A binder that settles on a β-sheet and its adjoining loops must solve two chemical problems at once: covering exposed nonpolar side chains and accommodating the charged ones beside them. Our site, on the bacterial UPF0235 protein BHV42_02365, mixes valine, leucine and isoleucine with lysine, arginine, aspartate and glutamate. We compare a ranked series of nanobody variants against it. All structures and outcomes here come from computation, and none from experiment.

The target sequence: MLKATKDGQVLLLRISPNASKNKIIKTSDGIKIKITAQPIDGKANKALIEFLSKQFKVPKSYFEIIRGETSKDKSVLINNIDAEKVNQINEMLNNIK

The starting nanobody: ELQLVESGGGLVQAGGSLTVSCAASGDISRYLIMGWSRQAPGKERELVAEIFDNGFTIYADTVKGRFTISRDNAKNTLYLQMNSLKPEDTAMYYCAAFGTRRYSGGKIHWGQGTQVTVSG

The predicted pose of the binder on its target:
């Protein structure tokens, strides 16, 4: 779920790099993102943002990794999205099996 | 540049309590997330607790129910109350502040750490 803050909406997630395909997974511990990119030289971070941008239909420039730049556990800020987009993303995340 | 200085560490017996503090040299209300991490010898630094500017908190599973993070923006201070301490809580405890590009320049600030040692 997105967390509302003074700077925008924050998504808490865990990255699983070197995956066979990009995928969002709901686990007992929260949201996991499988990314095909290697975890080297920020490739996984770039691929994460590209993937989320496509999945949520939000420009890449609206995303910022504010914690966990070099960690698998990340806090990602999404800027400039309105309440309708927030609801769409939350519904999307709720419906993941 | 924001400076963070931890204090309040020390030696405590298992089952005891301790509060560590983090004093900031500037306005912490500009930082979306502040938090505590810890590092035991030979181990990687791990998240302990975080607090958002709106009061939302996150805790590592190993400390849930025992530790409480709080921030006092007026005093520019972050706190970690540690109860029911265990020997495995022994570590150097680091304060951090995480900014965003728009409001705080996107910088991450770390303190130098305060040692917490739990015996018994």
């Amino acid at each position: 779920m997105l967390k509302a803050t003074k700077d925008g909406q924050v998504l808490l997630l865990r990255i699983s790099p070197n995956a066979s395909k990009n995928k969002i997974i709901k686990t007992s511990d929260g949201i996991k993102i499988k990314i095909t990119a290697q975890p080297i030289d920020g490739k996984a971070n770039k691929a994460l943002i590209e993937f989320l941008s496509k999945q949520f239909k939000v420009p890449k420039s609206y995303f910022e990794i504010i914690r966990g730049e070099t960690s698998k556990d990340k806090s990602v800020l999404i800027n400039n999205i309105d309440a309708e987009k927030v609801n769409q993303i939350n519904e999307m995340l709720n419906n993941i099996k | 540049e924001l400076q963070l200085v931890e204090s309040g560490g020390g030696l405590v017996q298992a089952g005891g309590s301790l509060t560590v503090s983090c004093a900031a040299s500037g306005d912490i209300s500009r930082y979306l997330i502040m938090g505590w991490s810890r590092q035991a010898p030979g181990k990687e630094r791990e998240l302990v607790a975080e607090i958002f500017d709106n009061g939302f908190t996150i805790y590592a599973d190993t400390v849930k129910g025992r530790f409480t993070i709080s921030r006092d923006n007026a005093k520019n201070t972050l706190y970690l109350q540690m109860n029911s301490l265990k020997p495995e809580d022994t570590a150097m405890y680091y304060c951090a502040a995480f900014g965003t590009r728009r409001y705080s320049g996107g910088k991450i600030h770390w303190g130098q750490g305060t040692q917490v040692t739990v015996s018994g």

Residues are numbered sequentially along each chain, without an antibody numbering scheme. Each design is made from the current lead, the best variant so far, and is compared with it.

We begin with E50R/F56L in CDR2, the second of the binder's three recognition loops. Glu50 forms a salt bridge with target Arg67, while Phe56 rests against target Lys3 and Leu12. The mutant looks like a step backward in the prediction. No reliable pose emerges, so we can only infer that placing arginine near arginine, shrinking the aromatic side chain, or both, is costly.

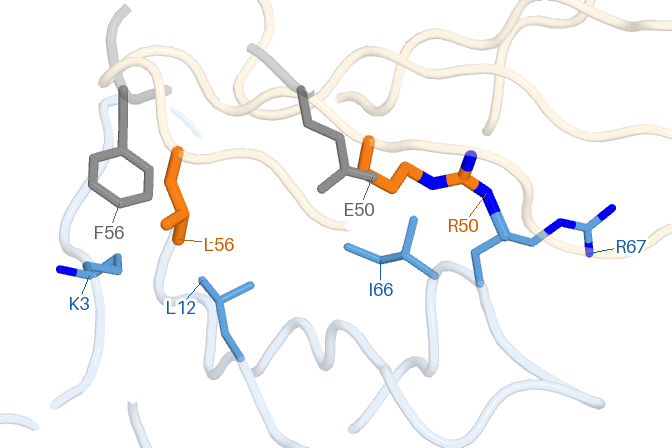
E50R/F56L near target Lys3, Leu12, Ile66 and Arg67, with old side chains gray, new ones orange and target residues blue. Only one of the repeated predictions is pictured each time, with dashes for its possible hydrogen bonds; the text goes by what most predictions agree on, which may be fewer bonds.

T100S/Y103K changes CDR3. Thr100 hydrogen-bonds to target Asp7 and lies against Asp7, Ile66 and Leu77; binder Tyr103 also contacts Asp7. Carrying both mutations, the binder is expected to attach less firmly. Its placement is uncertain, and we cannot separate the loss of threonine's methyl group from the replacement of tyrosine's ring.

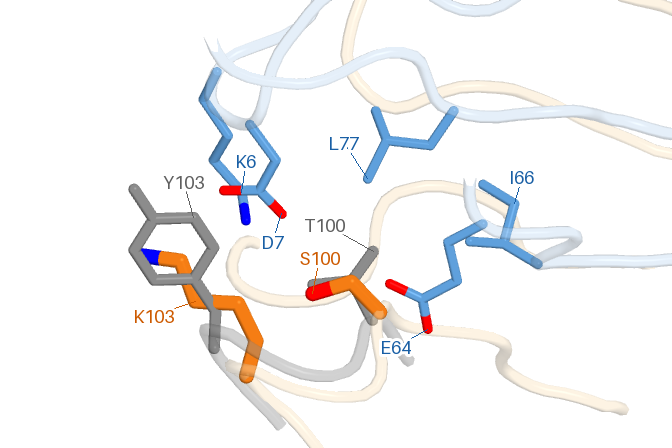
T100S/Y103K with target Lys6, Asp7, Glu64, Ile66 and Leu77.

G99E alters a CDR3 glycine that only grazes target Glu64 and Ile66. With G99E, predicted binding weakens. There is no dependable structure to inspect, but glutamate may be too bulky for this point in the loop, and it could bring negative charge toward Glu64.

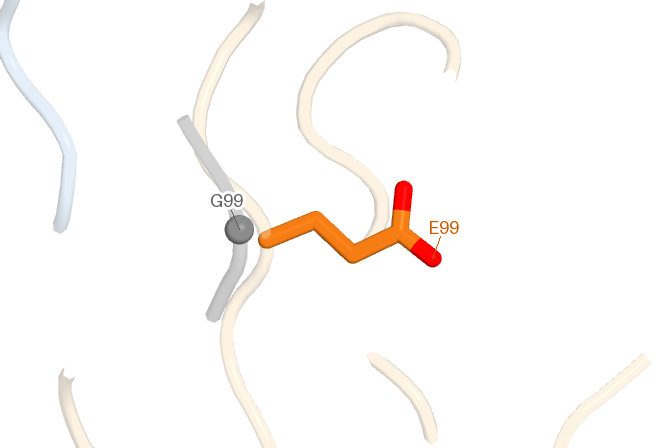
G99E, with no target residue close enough to be drawn.

I33L replaces a CDR1 isoleucine that sits against target Ile66. Honestly, the mutant looks like a wash in the model, and the starting design remains the current lead. Leu33 contacts target Arg67 instead, and binder Leu32 reaches target Leu77. Moving the side chain's branch point seems to trade one set of contacts for another of similar value.

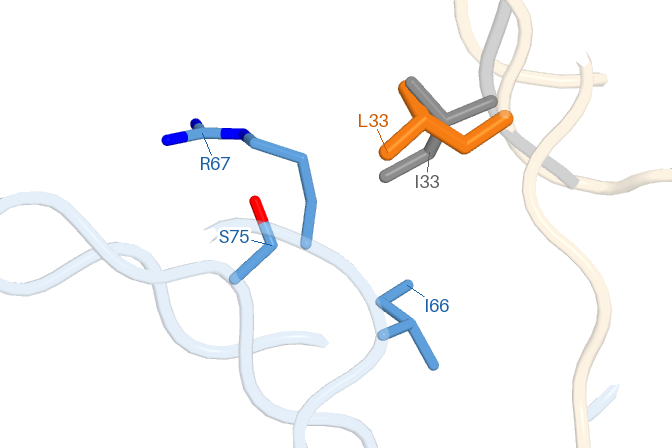
I33L beside target Ile66, Arg67 and Ser75.

L32I/I33L pairs that mutation with a change at Leu32, which touches target Thr5, Asp7 and Ile66. Carrying the pair, the binder is predicted to attach more firmly, and this becomes the current lead. Ile32 keeps those contacts and adds target Lys6 and Leu77, while Leu33 spans Ile66 and Arg67. In CDR2, Phe52 gains target Leu12, and Asp53 meets target Thr5 and hydrogen-bonds to the Lys6 backbone. Since I33L alone changes little, L32I appears to matter, by itself or with its neighbor. These residues are isomers, so the likely lesson concerns shape.

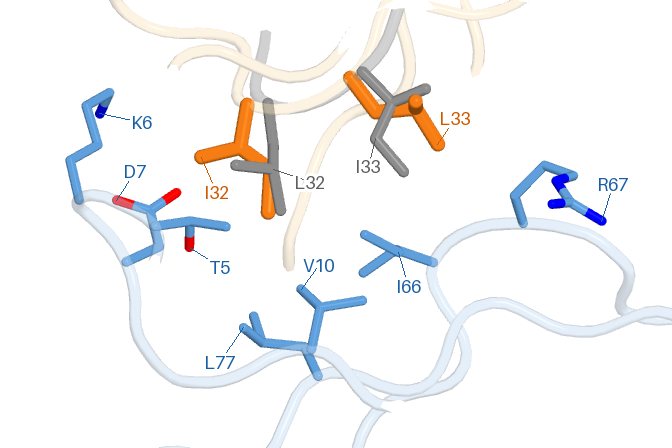
L32I/I33L among target Thr5, Lys6, Asp7, Ile66, Arg67 and Leu77.

F56P removes the CDR2 aromatic ring that covers target Lys3 and Leu12. With F56P, computed binding weakens. Pro56 merely brushes Lys3, and although binder Phe52 picks up a contact there, it apparently cannot replace the lost surface. Proline may also constrain the backbone unfavorably.

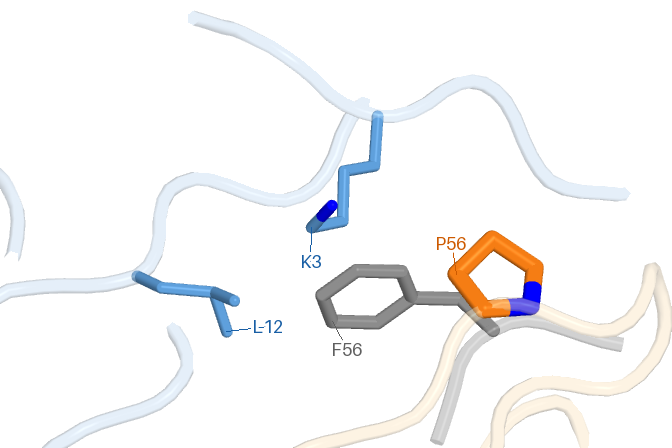
F56P beside target Lys3 and Leu12.

I58N puts an amide in place of a CDR2 isoleucine that contacts target Leu12. The mutant looks like an improvement in the prediction, so I58N joins L32I/I33L in the current lead. Asn58 still touches Leu12. Elsewhere, binder framework residue Leu47 meets target Arg67 as Leu33 leaves it, and binder Glu50 and Thr100 gain hydrogen bonds to target Ser75 and Asp7, respectively. The benefit may come from a resettling of the interface, since Asn58's own contact does not explain it.

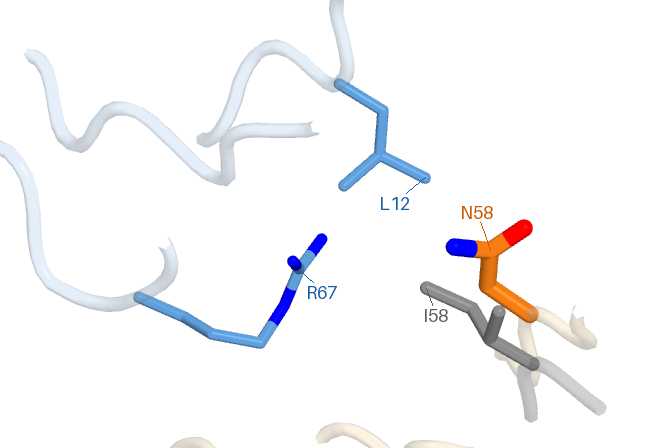
I58N near target Leu12 and Arg67.

I32T/T100Y changes two loops together. In the current lead, Ile32 contacts target Thr5, Lys6, Asp7 and Ile66, while Thr100 hydrogen-bonds to Asp7 and touches target Leu77. Carrying these mutations, the binder is expected to attach far less firmly, and it finds no convincing pose. Added polarity at 32 and crowding at 100 are both plausible causes.

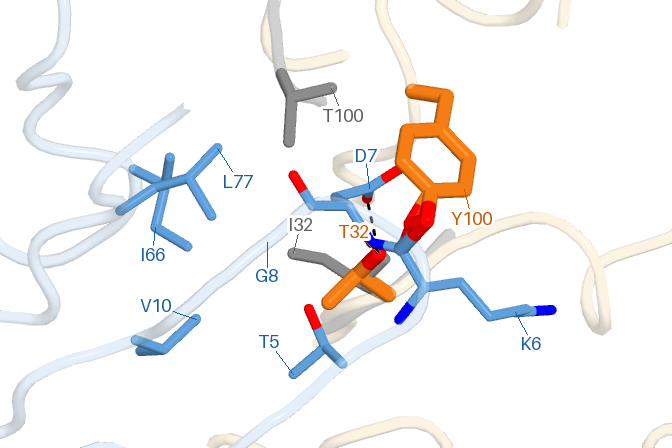
I32T/T100Y among target Thr5, Lys6, Asp7, Val10, Ile66 and Leu77.

R30M removes a positive charge from CDR1, where Arg30 only skims target Lys6. With R30M, predicted binding holds steady, and the mutation is not kept. Met30 makes the same marginal contact, suggesting that this position contributes little.

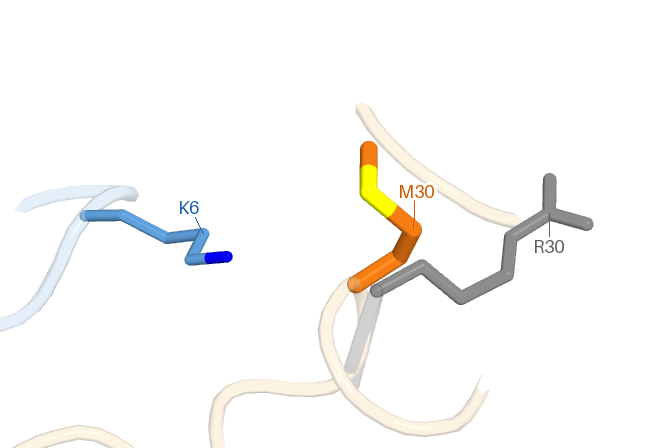
R30M near target Lys6.

T100S by itself removes a methyl group from the binder threonine that engages target Asp7 and Leu77. In the model, this mutant looks like a step backward. Ser100 keeps the hydrogen bond and lies against Asp7, and binder Leu33 regains target Arg67, but the Leu77 contact disappears. We can infer that the hydroxyl does only part of threonine's job.

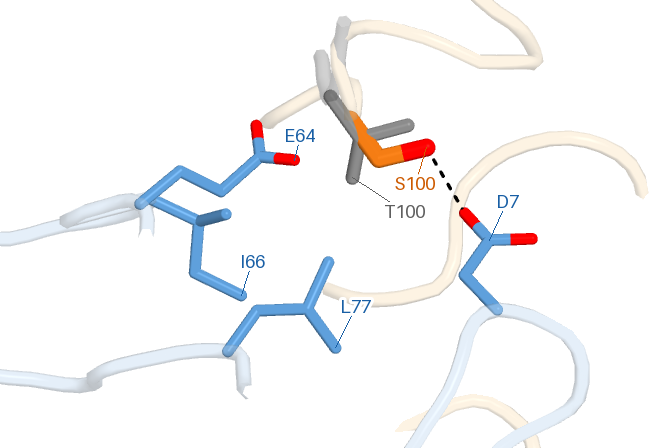
T100S with target Asp7, Glu64, Ile66 and Leu77.

E50W/Y103N replaces Glu50, which pairs with target Arg67 and hydrogen-bonds to target Ser75, and Tyr103, which leans on target Asp7. Carrying both, the binder is predicted to hold far less firmly. No trustworthy pose results. Tryptophan is bulky and cannot form the salt bridge, though the loss of the tyrosine ring may share the blame.

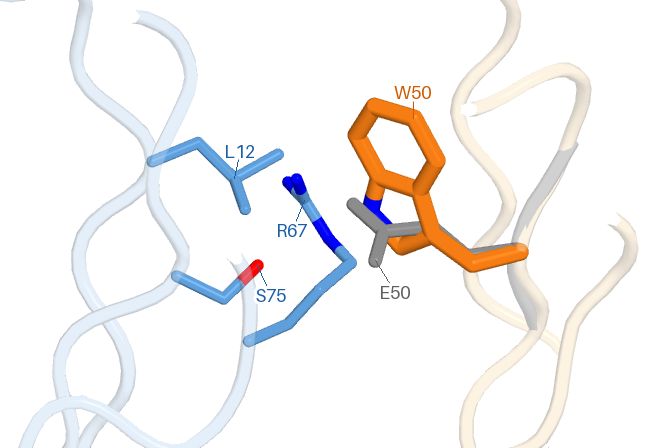
E50W laid onto the earlier design's pose, near target Leu12, Arg67 and Ser75.

R102K exchanges one positive CDR3 side chain for another, where Arg102 scarcely reaches target Asp7. With R102K, modelled binding stays about the same, and the current lead stands. Lys102 is equally peripheral. A salt bridge appears between binder Arg101 and target Glu64 without evident benefit, perhaps because water competes well for exposed charges.

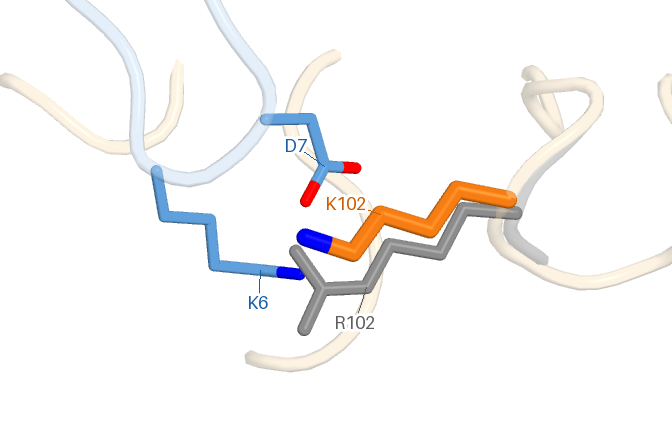
R102K near target Lys6 and Asp7.

F98I replaces the CDR3 ring that lies against target Arg67. Honestly, the mutant looks like a long step backward in the prediction. Ile98 contacts target Ile66 instead, and binder Glu50 loses its hydrogen bond to target Ser75, although the Arg101 salt bridge appears again. An aromatic face suits arginine's flat, positive guanidinium group, and isoleucine probably cannot substitute for it.

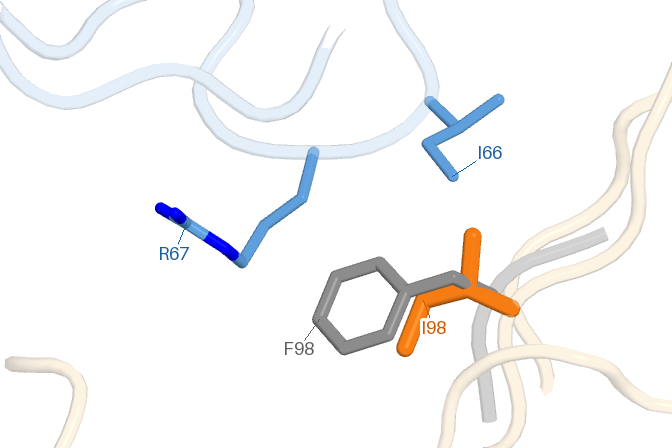
F98I beside target Ile66 and Arg67.

G99A adds a methyl group to binder Gly99, which now just brushes target Ile66. Carrying G99A, the binder is expected to attach less firmly. Ala99 grazes target Glu64, while binder Leu33, Thr100 and Arg101 gain interactions with target Arg67, Asp7 and Glu64, respectively. These contacts do not explain the decline. Since glutamate also fares poorly here, the loop may need glycine's small size or backbone freedom.

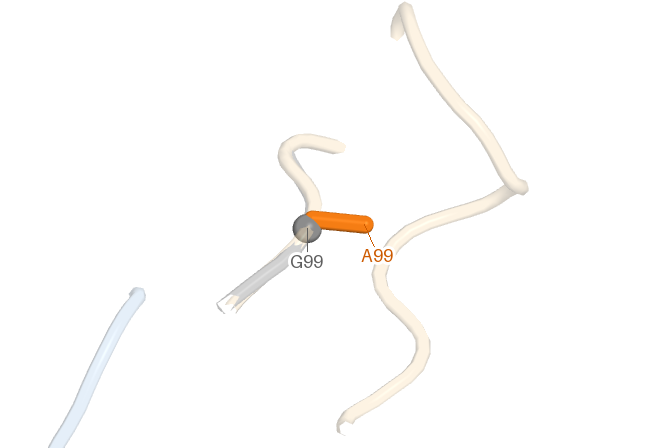
G99A, with no target residue near enough to be shown.

D53L/T100A removes two polar groups from the binder. Asp53 contacts target Thr5 and Lys6 and hydrogen-bonds to the Lys6 backbone, while Thr100 engages target Asp7 and Leu77. With this pair, predicted binding weakens sharply, and the pose is unresolved. Neither new side chain can hydrogen-bond, a plausible cause, but we cannot divide the cost between them.

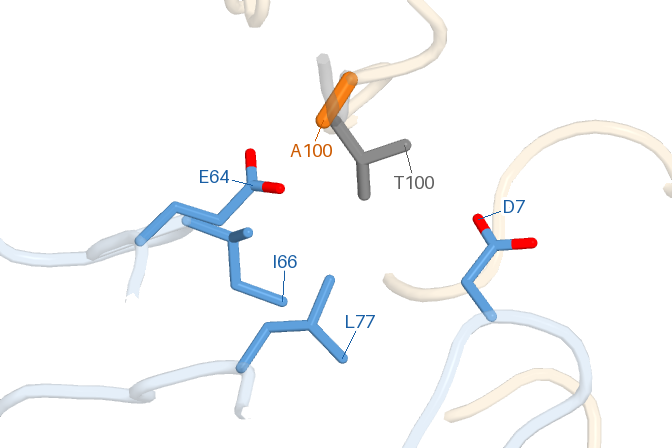
T100A laid onto the earlier design's pose, near target Asp7, Glu64, Ile66 and Leu77.

F98I/Y103R replaces two CDR3 rings, Phe98 at target Arg67 and Tyr103 at target Asp7. The computed result looks like a large step backward, with no reliable pose. F98I alone is already very costly, so this design says little about arginine at 103.

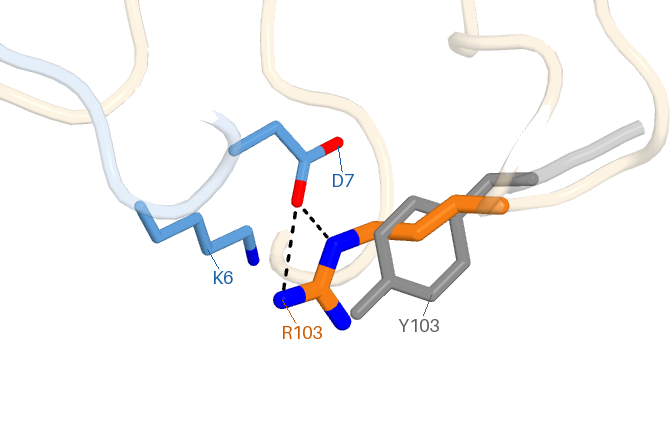
Y103R near target Lys6 and Asp7.

N54L changes a CDR2 asparagine that hydrogen-bonds to the backbone of target Ala4. Carrying N54L, the binder is predicted to attach more firmly, and the mutation enters the current lead. Leu54 lies against target Ala4 and Thr5. Asparagine's hydrogen bond is gone, as is the one from binder Thr100 to target Asp7. Covering this stretch of strand with a nonpolar side chain may be worth more than hydrogen bonds that water can replace.

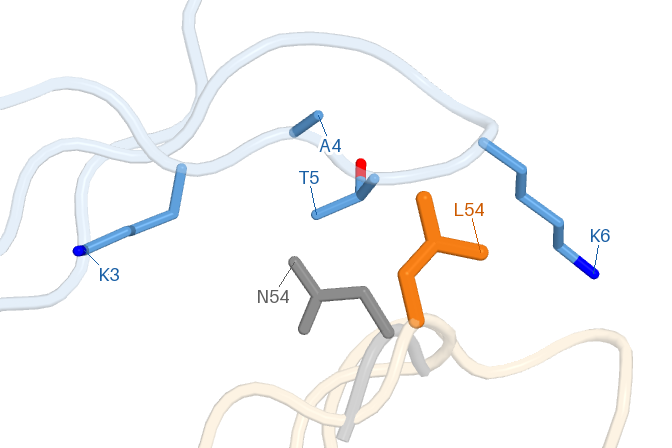
N54L along target Lys3, Ala4, Thr5 and Lys6.

T100S returns in this new setting, where binder Thr100 touches target Leu77 without bonding to Asp7. With T100S, modelled binding weakens. Ser100 contacts Asp7 and restores the hydrogen bond, and binder Leu33 regains target Arg67, yet position 100 again loses Leu77. This strengthens the inference that threonine's methyl group matters more here than the hydrogen bond.

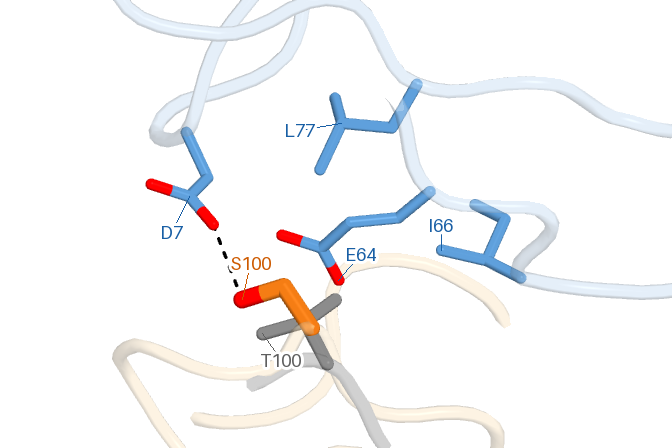
T100S beside target Asp7, Glu64, Ile66 and Leu77.

The best design overall carries L32I/I33L/N54L/I58N. It ranks far above the start, and its interface is predicted with confidence.

Its sequence: ELQLVESGGGLVQAGGSLTVSCAASGDISRYILMGWSRQAPGKERELVAEIFDLGFTNYADTVKGRFTISRDNAKNTLYLQMNSLKPEDTAMYYCAAFGTRRYSGGKIHWGQGTQVTVSG

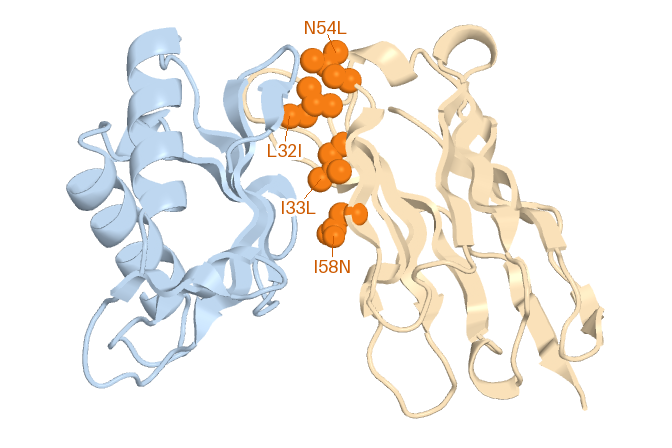
The final complex, target pale blue and binder pale orange, with the L32I/I33L/N54L/I58N side chains as orange spheres.

What does this target want from a binder? The predictions favor well-shaped nonpolar side chains over its strands. Binder Ile32 reaches from target Thr5 to Ile66 and Leu77, with Leu33 beside it on Ile66. Binder Leu54 covers target Ala4 and Thr5, and the rings of Phe52 and Phe56 together cover target Lys3, Val10 and Leu12. At binder position 100, threonine's methyl group appears to serve target Leu77. Greater hydrophobicity is not always preferred, however, since asparagine outranks isoleucine at 58.

Around target Arg67, the favored binder offers an acid at 50 and an aromatic ring at 98. Binder Ser29, Asp53 and Arg101 add hydrogen bonds, though their individual worth, like that of Glu50, is not isolated. Peripheral positions 30 and 102 tolerate the mutations tried. The predictions argue against removing the aromatic rings at 56 or 98, enlarging Gly99, or trimming Thr100 to serine, even when that buys a hydrogen bond.